# A helical minibinder against a Sphingomonas GAF domain-containing protein

The starting design is a 79-residue minibinder that lays two helices against a GAF domain-containing protein from Sphingomonas. All structures and binding changes described here are computed, not measured.

Target sequence: MARSLLHFLRPAPADPLKPLREDLALGRSVASVVEALRTHARTLTAADGITLIERRGDEVHYLTEDAISPLWTGQSFPLRMCVSGMAMVARAPIVIPDVSEDKRVPLNLYLATFIRSMVMVPIGHGEPLIAMGVYWREPAPIAAATISTLTRVAELAADALDRIGDPPPSRQAA

Starting binder: MKELIEELKEELKEVFKQFEKVMRKIIKELKEKEEKDDDDDEEIEELLYQAEFVIAHFEHRLRKIFRNYLKKFKEEKKQ

Here is the predicted structure of the unmutated complex.
Amino acid sequence: MARSLLHFLRPAPADPLKPLREDLALGRSVASVVEALRTHARTLTAADGITLIERRGDEVHYLTEDAISPLWTGQSFPLRMCVSGMAMVARAPIVIPDVSEDKRVPLNLYLATFIRSMVMVPIGHGEPLIAMGVYWREPAPIAAATISTLTRVAELAADALDRIGDPPPSRQAA
Amino acid sequence: MKELIEELKEELKEVFKQFEKVMRKIIKELKEKEEKDDDDDEEIEELLYQAEFVIAHFEHRLRKIFRNYLKKFKEEKKQ
């Protein structure tokens, strides 16, 4: 028999962003921000995959992923030919409910994967140098709640990147 | 052990099937752009870049499939 008074003492409903915030608060490097996103973002959006992508001059580099099948980790692409580059240059998310119907998509590359819908989210205040791709295996409208969650995730990660760019005065061996 | 090999075979079959489908599509698109007798050099170049990236992705998937198989093989031998 459940005790009704004990459920009154239960913690508030889970904040799904709390584990991400905690990992971001502990991070001291861009790599730690990227790993925190890799660890948590897929579950937060019920995505079939995510990628973390870094701009490197006129190219983008796929740093890491969490996905139902392999994507592009370790590969680089010209900035102008990929959705991640477009999102970072535009400083705005790119929402693609159907990759087969969006001319911004290098479609043959995406058809070689499971990806059929996506959001590409630039990360960083000012000039974003990181992007997070969020992917699903079916074409579908992307829910407003999902966009809201991704906006919050990007803000938290951007704040963490700012803290790293202005580190505390203490020094630590590399 | 024969279970692991059959799993590997099915994974490879799916990857090869998908690769063939995408490459056929690229070839078809290249033929269509040549037939237009239009100044489409930038579009043809983009299709050729897409082909290169599809090939790189296929290589990556194959390497990962065999790496995962090797990992499972080592785990089964340790039991």
């Amino acid at each position: 028999m459940a005790r009704s008074l004990l459920h009154f003492l239960r913690p508030a409903p889970a904040d799904p962003l709390k584990p991400l915030r905690e990992d971001l608060a502990l991070g001291r490097s861009v790599a730690s921000v990227v790993e925190a996103l890799r660890t948590h973002a897929r579950t937060l959006t019920a995505a079939d995959g995510i990628t973390l992508i870094e701009r490197r001059g006129d190219e983008v580099h796929y740093l890491t992923e969490d996905a139902i099948s392999p994507l592009w980790t370790g590969q680089s692409f010209p900035l102008r030919m990929c959705v991640s580059g477009m999102a970072m240059v535009a400083r705005a998310p790119i929402v693609i409910p159907d990759v087969s119907e969006d001319k911004r998509v290098p479609l043959n590359l995406y058809l070689a994967t499971f990806i059929r819908s996506m959001v590409m989210v630039p990360i960083g205040h000012g000039e974003p140098l990181i992007a997070m791709g969020v992917y699903w295996r079916e074409p579908a409208p992307i829910a407003a709640a999902t966009i809201s969650t991704l906006t919050r995730v990007a803000e938290l990660a951007a704040d963490a990147l700012d803290r790293i760019g202005d580190p505390p005065p203490s020094r630590q061996a590399a | 052990m024969k279970e692991l090999i059959e799993e590997l075979k099915e994974e490879l079959k799916e990857v090869f099937k998908q690769f063939e489908k995408v490459m056929r599509k690229i070839i078809k698109e290249l033929k269509e752009k040549e037939e237009k007798d239009d100044d489409d050099d930038e579009e043809i170049e983009e299709l050729l870049y897409q082909a290169e990236f599809v090939i790189a992705h296929f290589e990556h998937r194959l390497r990962k499939i065999f790496r995962n198989y090797l990992k499972k093989f080592k785990e089964e031998k340790k039991q």

Binder helix 1 runs along the target's N108, L111 and A112. Helix 2 covers a longer stretch, from Y49 on the target's M81, through F53 and H57 on a largely hydrophobic surface, to R61 and K64 on the target's P70. Each round mutates the current lead, the best design so far, and mutations carry forward only when their variant takes the lead.

## Around the target's N108 and M81

Round 1 tests K25→V/E29→Y/V54→I. Binder K25 and E29 hydrogen-bond to target N108, K25 also lies against target L111, and V54 rests on target L109. On this prediction, the mutations would make binding far weaker. The variant has no reliable placement; the loss of polar partners for N108 is one possible cause.

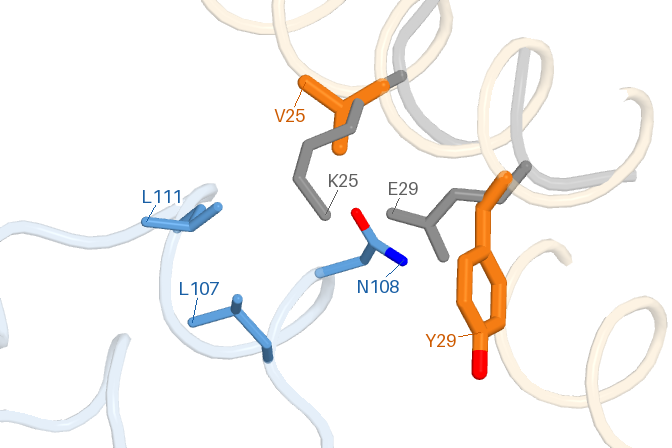
K25→V/E29→Y overlaid on the earlier pose, with old side chains gray, new ones orange, and target L107, N108 and L111 blue. Each close-up shows one of several predicted models, with close polar atoms joined by dashes; the discussion ignores those that don't recur across predictions.

Round 2 tests I26→A/E46→K/Q50→N. I26 touches target N108, E46 grazes target M81, and Q50 meets target P106 and hydrogen-bonds to N108's side chain and backbone. Against the current lead, the variant ranks far lower for predicted binding. Its position is uncertain, though the shorter side chains at 26 and 50 may fail to reach N108.

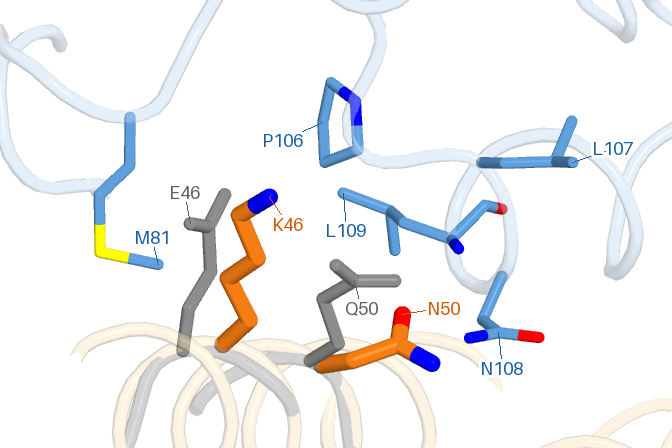
Q50→N/E46→K overlaid on the earlier pose, near target M81, P106 and N108.

Round 3 tests E46→P/Y49→F/F53→L. E46 and Y49 lie by target M81, while F53 covers target F77, P78 and L109. Grafting these onto the current lead greatly loosens its modelled grip. No dependable pose emerges. Proline could disturb helix 2, and leucine may fit poorly at 53.

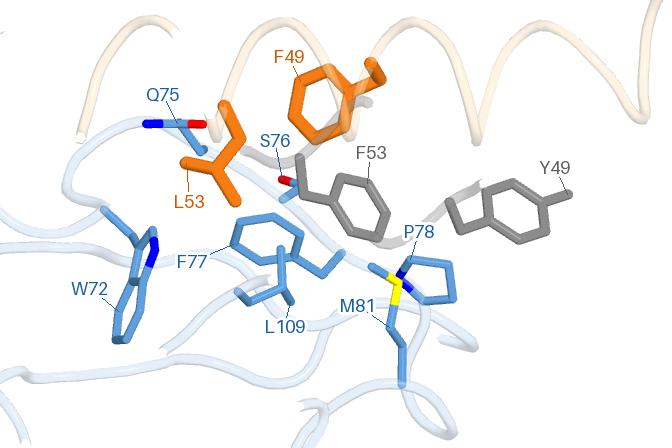
F53→L/Y49→F near target F77, P78, M81 and L109.

## Helix 2 along the target's Q75 and P70

Round 4 tests E42→A/A56→K. E42 has no lasting target contact, and A56 only brushes target Q75. With these mutations, the binder is predicted to bind more tightly, and it becomes the current lead. K56 now lies against Q75, while A42 stays clear. Lysine's longer reach is a plausible reason, although alanine may also favor the helix.

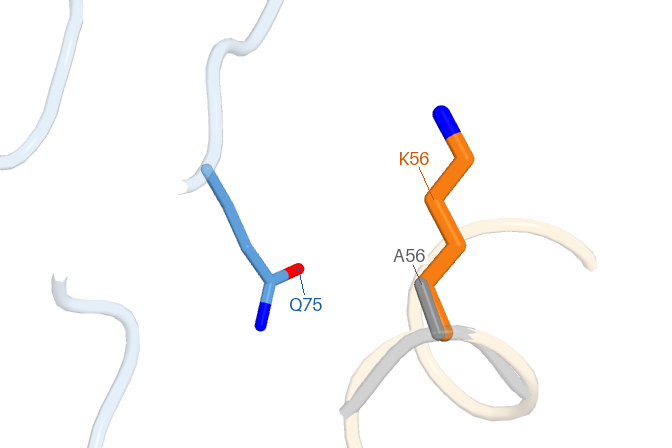
A56→K beside target Q75.

Round 5 tests V22→A/E46→V/K56→V. V22 nestles among target N108, L111 and A112, while E46 and K56 rest on target M81 and Q75, respectively. The prediction is for much weaker binding. The binder cannot be placed with confidence. All three side chains get shorter, so packing may suffer in several places.

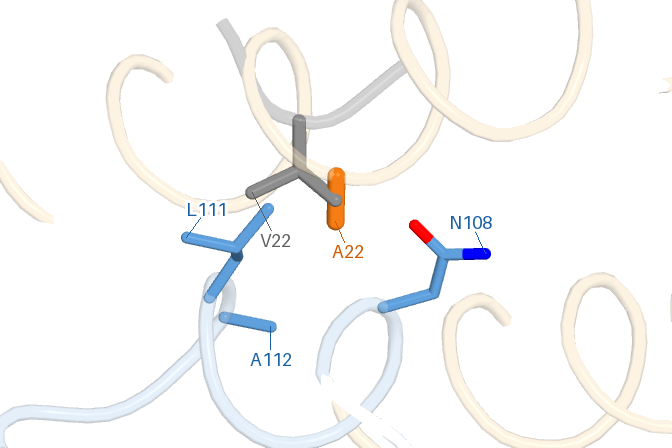
V22→A beside target N108, L111 and A112.

Round 6 tests H60→R/K64→W, replacing residues that both touch target P70. Compared with the current lead, the variant ranks far higher for predicted binding and takes its place. R60 keeps P70, forms a salt bridge with target E65 and hydrogen-bonds to the backbone of target L71, while W64 lies on P70. Elsewhere, binder F53 gains target Y62 and W72, though Q18 and Q50 lose hydrogen bonds to the target backbone. Arginine's long, charged side chain and tryptophan's broad face against the proline ring may both contribute.

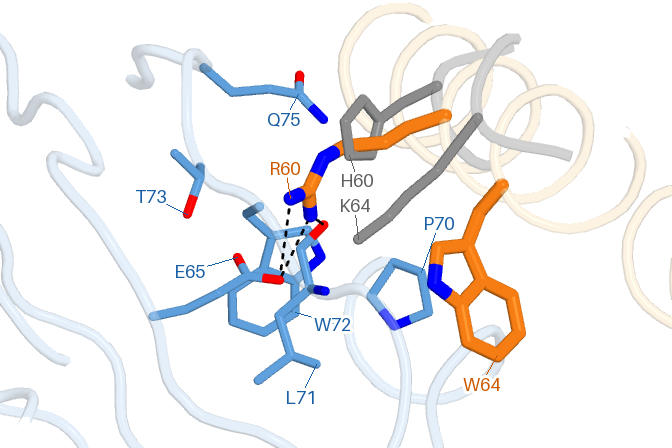
H60→R/K64→W near target E65, P70 and L71.

## Helix 1 and the hydrophobic center

Round 7 tests K25→H/F58→E. K25 meets target N108 and L111; F58 has no steady partner on the target. Adding these to the current lead leaves its predicted grip about the same, so they are not kept. H25 loses L111 but retains the N108 hydrogen bond, which may be enough. E58 makes no lasting contact, and a new salt bridge from binder E46 to target R80 brings no net gain.

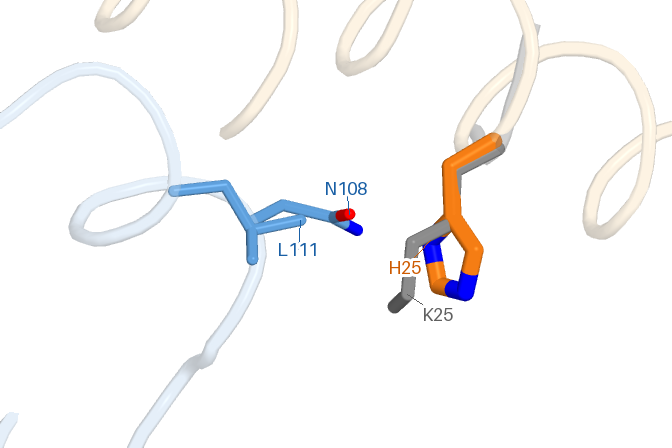
K25→H beside target N108 and L111.

Round 8 tests V22→H/F53→W. V22 sits among target N108, L111 and A112, and F53 among target Y62, W72, Q75, F77 and L109. Once mutated, the binder is expected to bind far more loosely. There is no trustworthy pose, but larger rings could crowd either site.

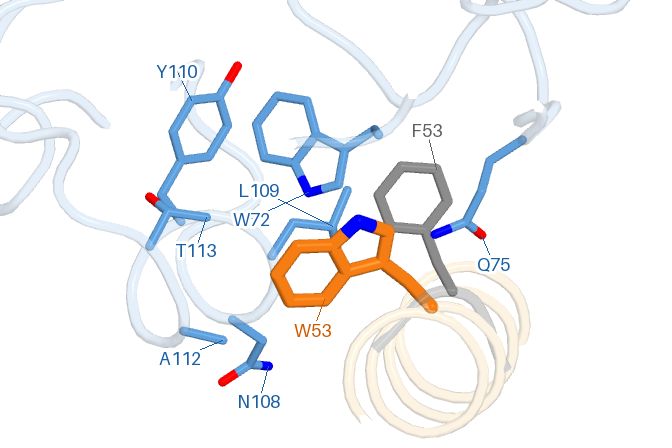
F53→W overlaid on the earlier pose, near target W72, Q75 and L109.

Round 9 tests V22→A/R60→Y. V22 occupies that same niche, and R60 engages target E65, P70 and L71. On this prediction, binding would be far weaker. A22 reaches only L111 and Y60 only P70, while binder K21 comes near the like-charged target R116. Lost packing and the lost salt bridge could both matter.

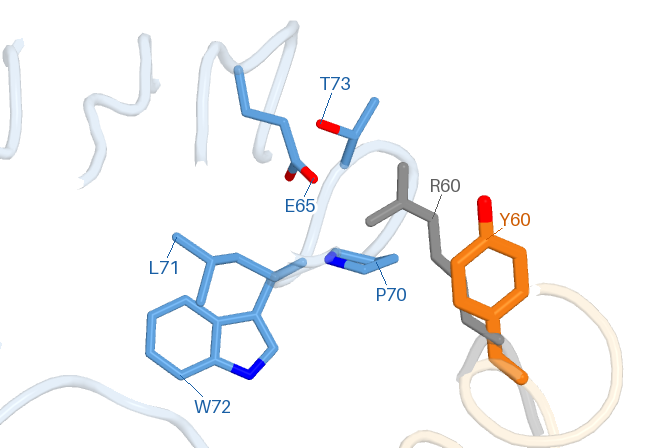
R60→Y near target E65, P70 and L71.

Round 10 tests F53→L/V54→A. F53 fills the hydrophobic center, while V54 skims target N108 and L109. The variant ranks far below the current lead for computed binding, and its placement is unresolved. Leucine at 53 has now appeared twice with this result, suggesting a poor fit, though never on its own.

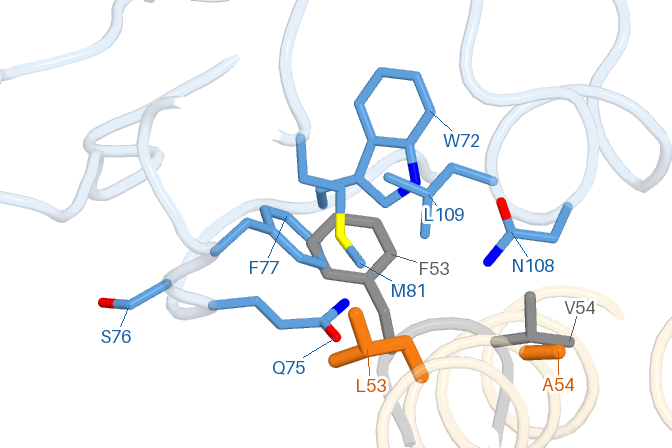
F53→L/V54→A near target W72, F77, N108 and L109.

Round 11 tests F53→M/F58→Y, changing the central ring and a residue without steady target contact. Grafting the pair onto the current lead loosens its predicted grip. M53 keeps target F77 and L109 but loses Y62, W72 and Q75, while Y58 reaches target A112. Either the reduced coverage or the new tyrosine could be responsible.

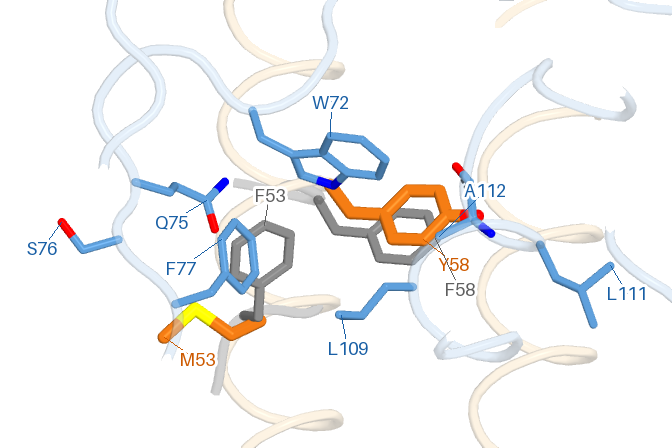
F53→M/F58→Y near target W72, F77, L109 and A112.

## Around the target's A112 and F77

Round 12 tests F19→H/E46→I/R61→M. F19 has no stable target contact, E46 touches target M81, and R61 hydrogen-bonds to the backbone of target A112. With all three in place, the binder is predicted to bind more tightly, making this the current lead. H19 meets A112, I46 keeps M81, and M61 trades the hydrogen bond for contact with target P70. Nonpolar partners probably suit M81 and P70, but no single mutation can take the credit.

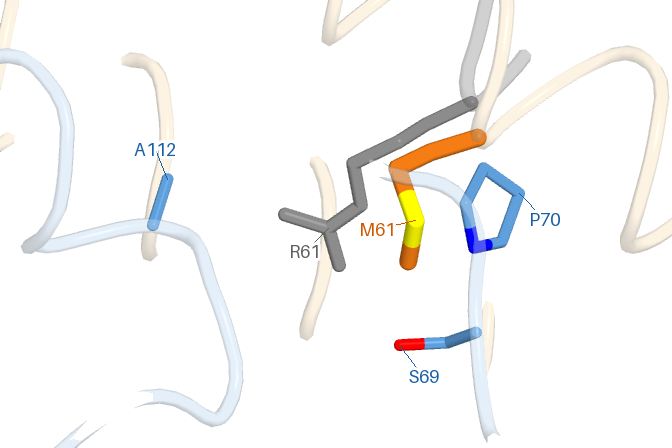
R61→M near target S69, P70 and A112.

Round 13 tests E29→Q/Y49→F. E29 hydrogen-bonds to target N108, and Y49 now lies on target F77 and P78. Predicted binding is little different, and the lead stands. Both replacements keep those contacts, so the charge at 29 and the hydroxyl at 49 seem dispensable.

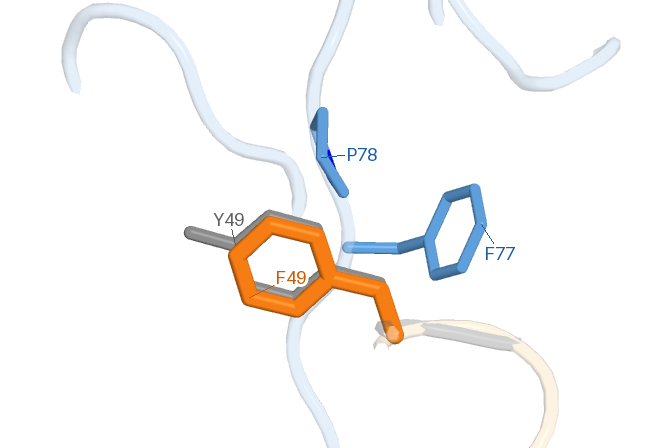
Y49→F beside target F77 and P78.

Round 14 tests K25→R/K71→R. K25 contacts target N108 and L111, whereas binder K71 has no steady partner. The variant ranks about level with the current lead for predicted binding and is set aside. R25 reproduces lysine's contacts and R71 adds none, which likely explains the tie.

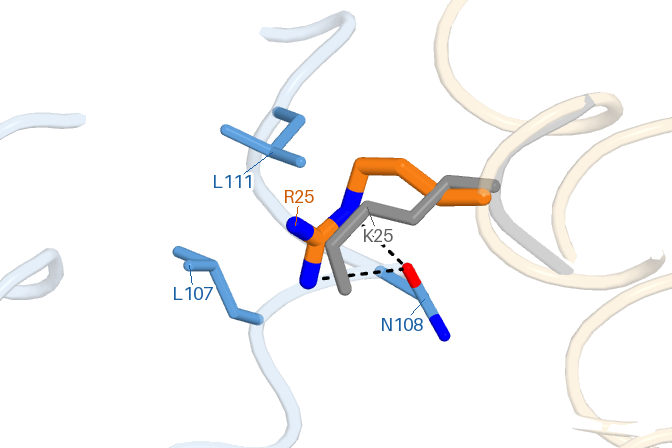
K25→R near target L107, N108 and L111.

Round 15 tests K25→R/Y49→F/F53→M, at the N108 site, the target's F77–P78 surface and the hydrophobic center. Added to the current lead, they leave its modelled grip essentially unchanged and are not retained. R25 gains target L107 and F49 gains target M81, while M53 again holds only F77 and L109. Methionine can apparently serve here, perhaps because the added contacts compensate.

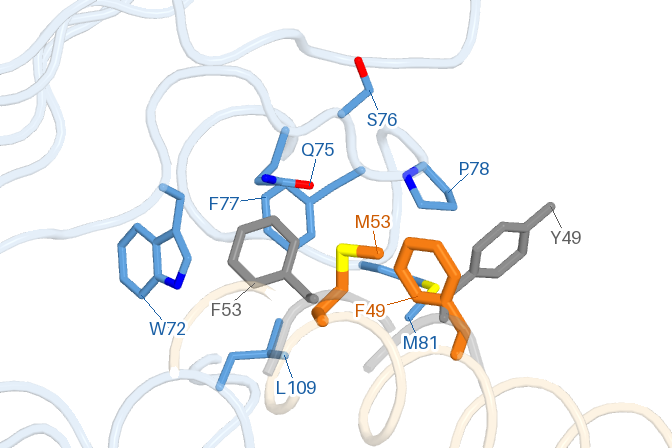
F53→M/Y49→F near target F77, P78, M81 and L109.

Round 16 tests K25→R/Y49→F alone, replacing the same partners of target N108, L111, F77 and P78. The binder is expected to bind much as before, so the lead stays. R25 and F49 preserve the old contacts. Since round 15 differs only by F53→M, that mutation appears roughly neutral in this setting.

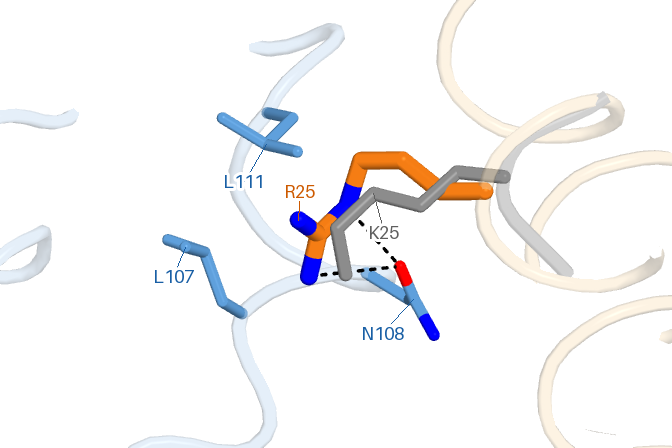
K25→R beside target L107, N108 and L111.

## The periphery and the P70 loop

Round 17 tests L48→V/Y69→F, at binder positions with no persistent target contact. On this prediction, binding would hardly change, and neither mutation is kept. The new residues also stay off the target, a likely reason for the similar result.

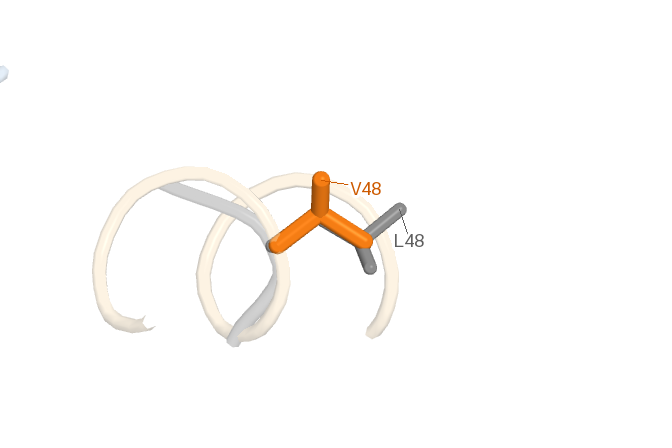
L48→V, with no target residue near enough to draw.

Round 18 tests H19→N/I46→L/R60→Y. H19 touches target A112, I46 touches target M81, and R60 engages target E65, P70 and L71. Benchmarked against the current lead, the variant ranks lower for predicted binding. N19 only grazes A112, L46 adds target F77, and Y60 keeps just P70. As in round 9, tyrosine forfeits arginine's polar contacts, a plausible cost that neither round isolates.

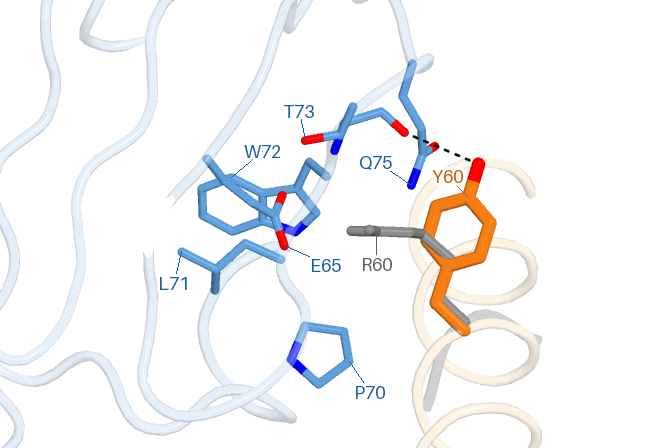
R60→Y beside target E65, P70 and L71.

## What this target wants from a binder

The best design comes from round 12. It carries F19→H/E42→A/E46→I/A56→K/H60→R/R61→M/K64→W, has a confidently modelled interface, and ranks far above the start for predicted binding.

Final binder: MKELIEELKEELKEVFKQHEKVMRKIIKELKEKEEKDDDDDAEIEILLYQAEFVIKHFERMLRWIFRNYLKKFKEEKKQ

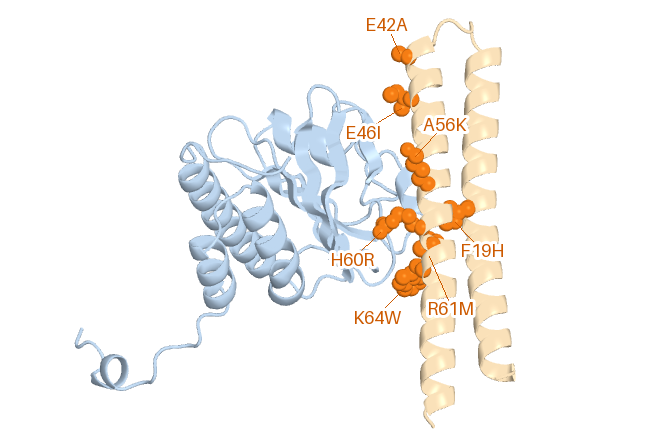
The final complex, with the target pale blue, the binder pale orange, and side chains that differ from the start as orange spheres.

On helix 2, the predictions favor a hydrophobic center with long side chains beside it. Binder F53 covers the surface around target W72, F77 and L109, flanked by H57 and an aromatic ring at 49; methionine can replace F53 in at least one setting. The largest predicted gain pairs arginine at 60, reaching target E65 and the L71 backbone, with tryptophan at 64 on P70. Lysine at 56 and nonpolar residues at 46 and 61 also belong to favored combinations.

Around target N108, the predictions favor hydrogen-bonding partners at binder positions 25, 29 and 50, with some freedom at 25 and 29, and a compact valine at 22. They disfavor variants carrying alanine or histidine at 22, leucine or tryptophan at 53, tyrosine at 60, or proline at 46. Each of those came with other mutations, so they are cautions rather than isolated effects.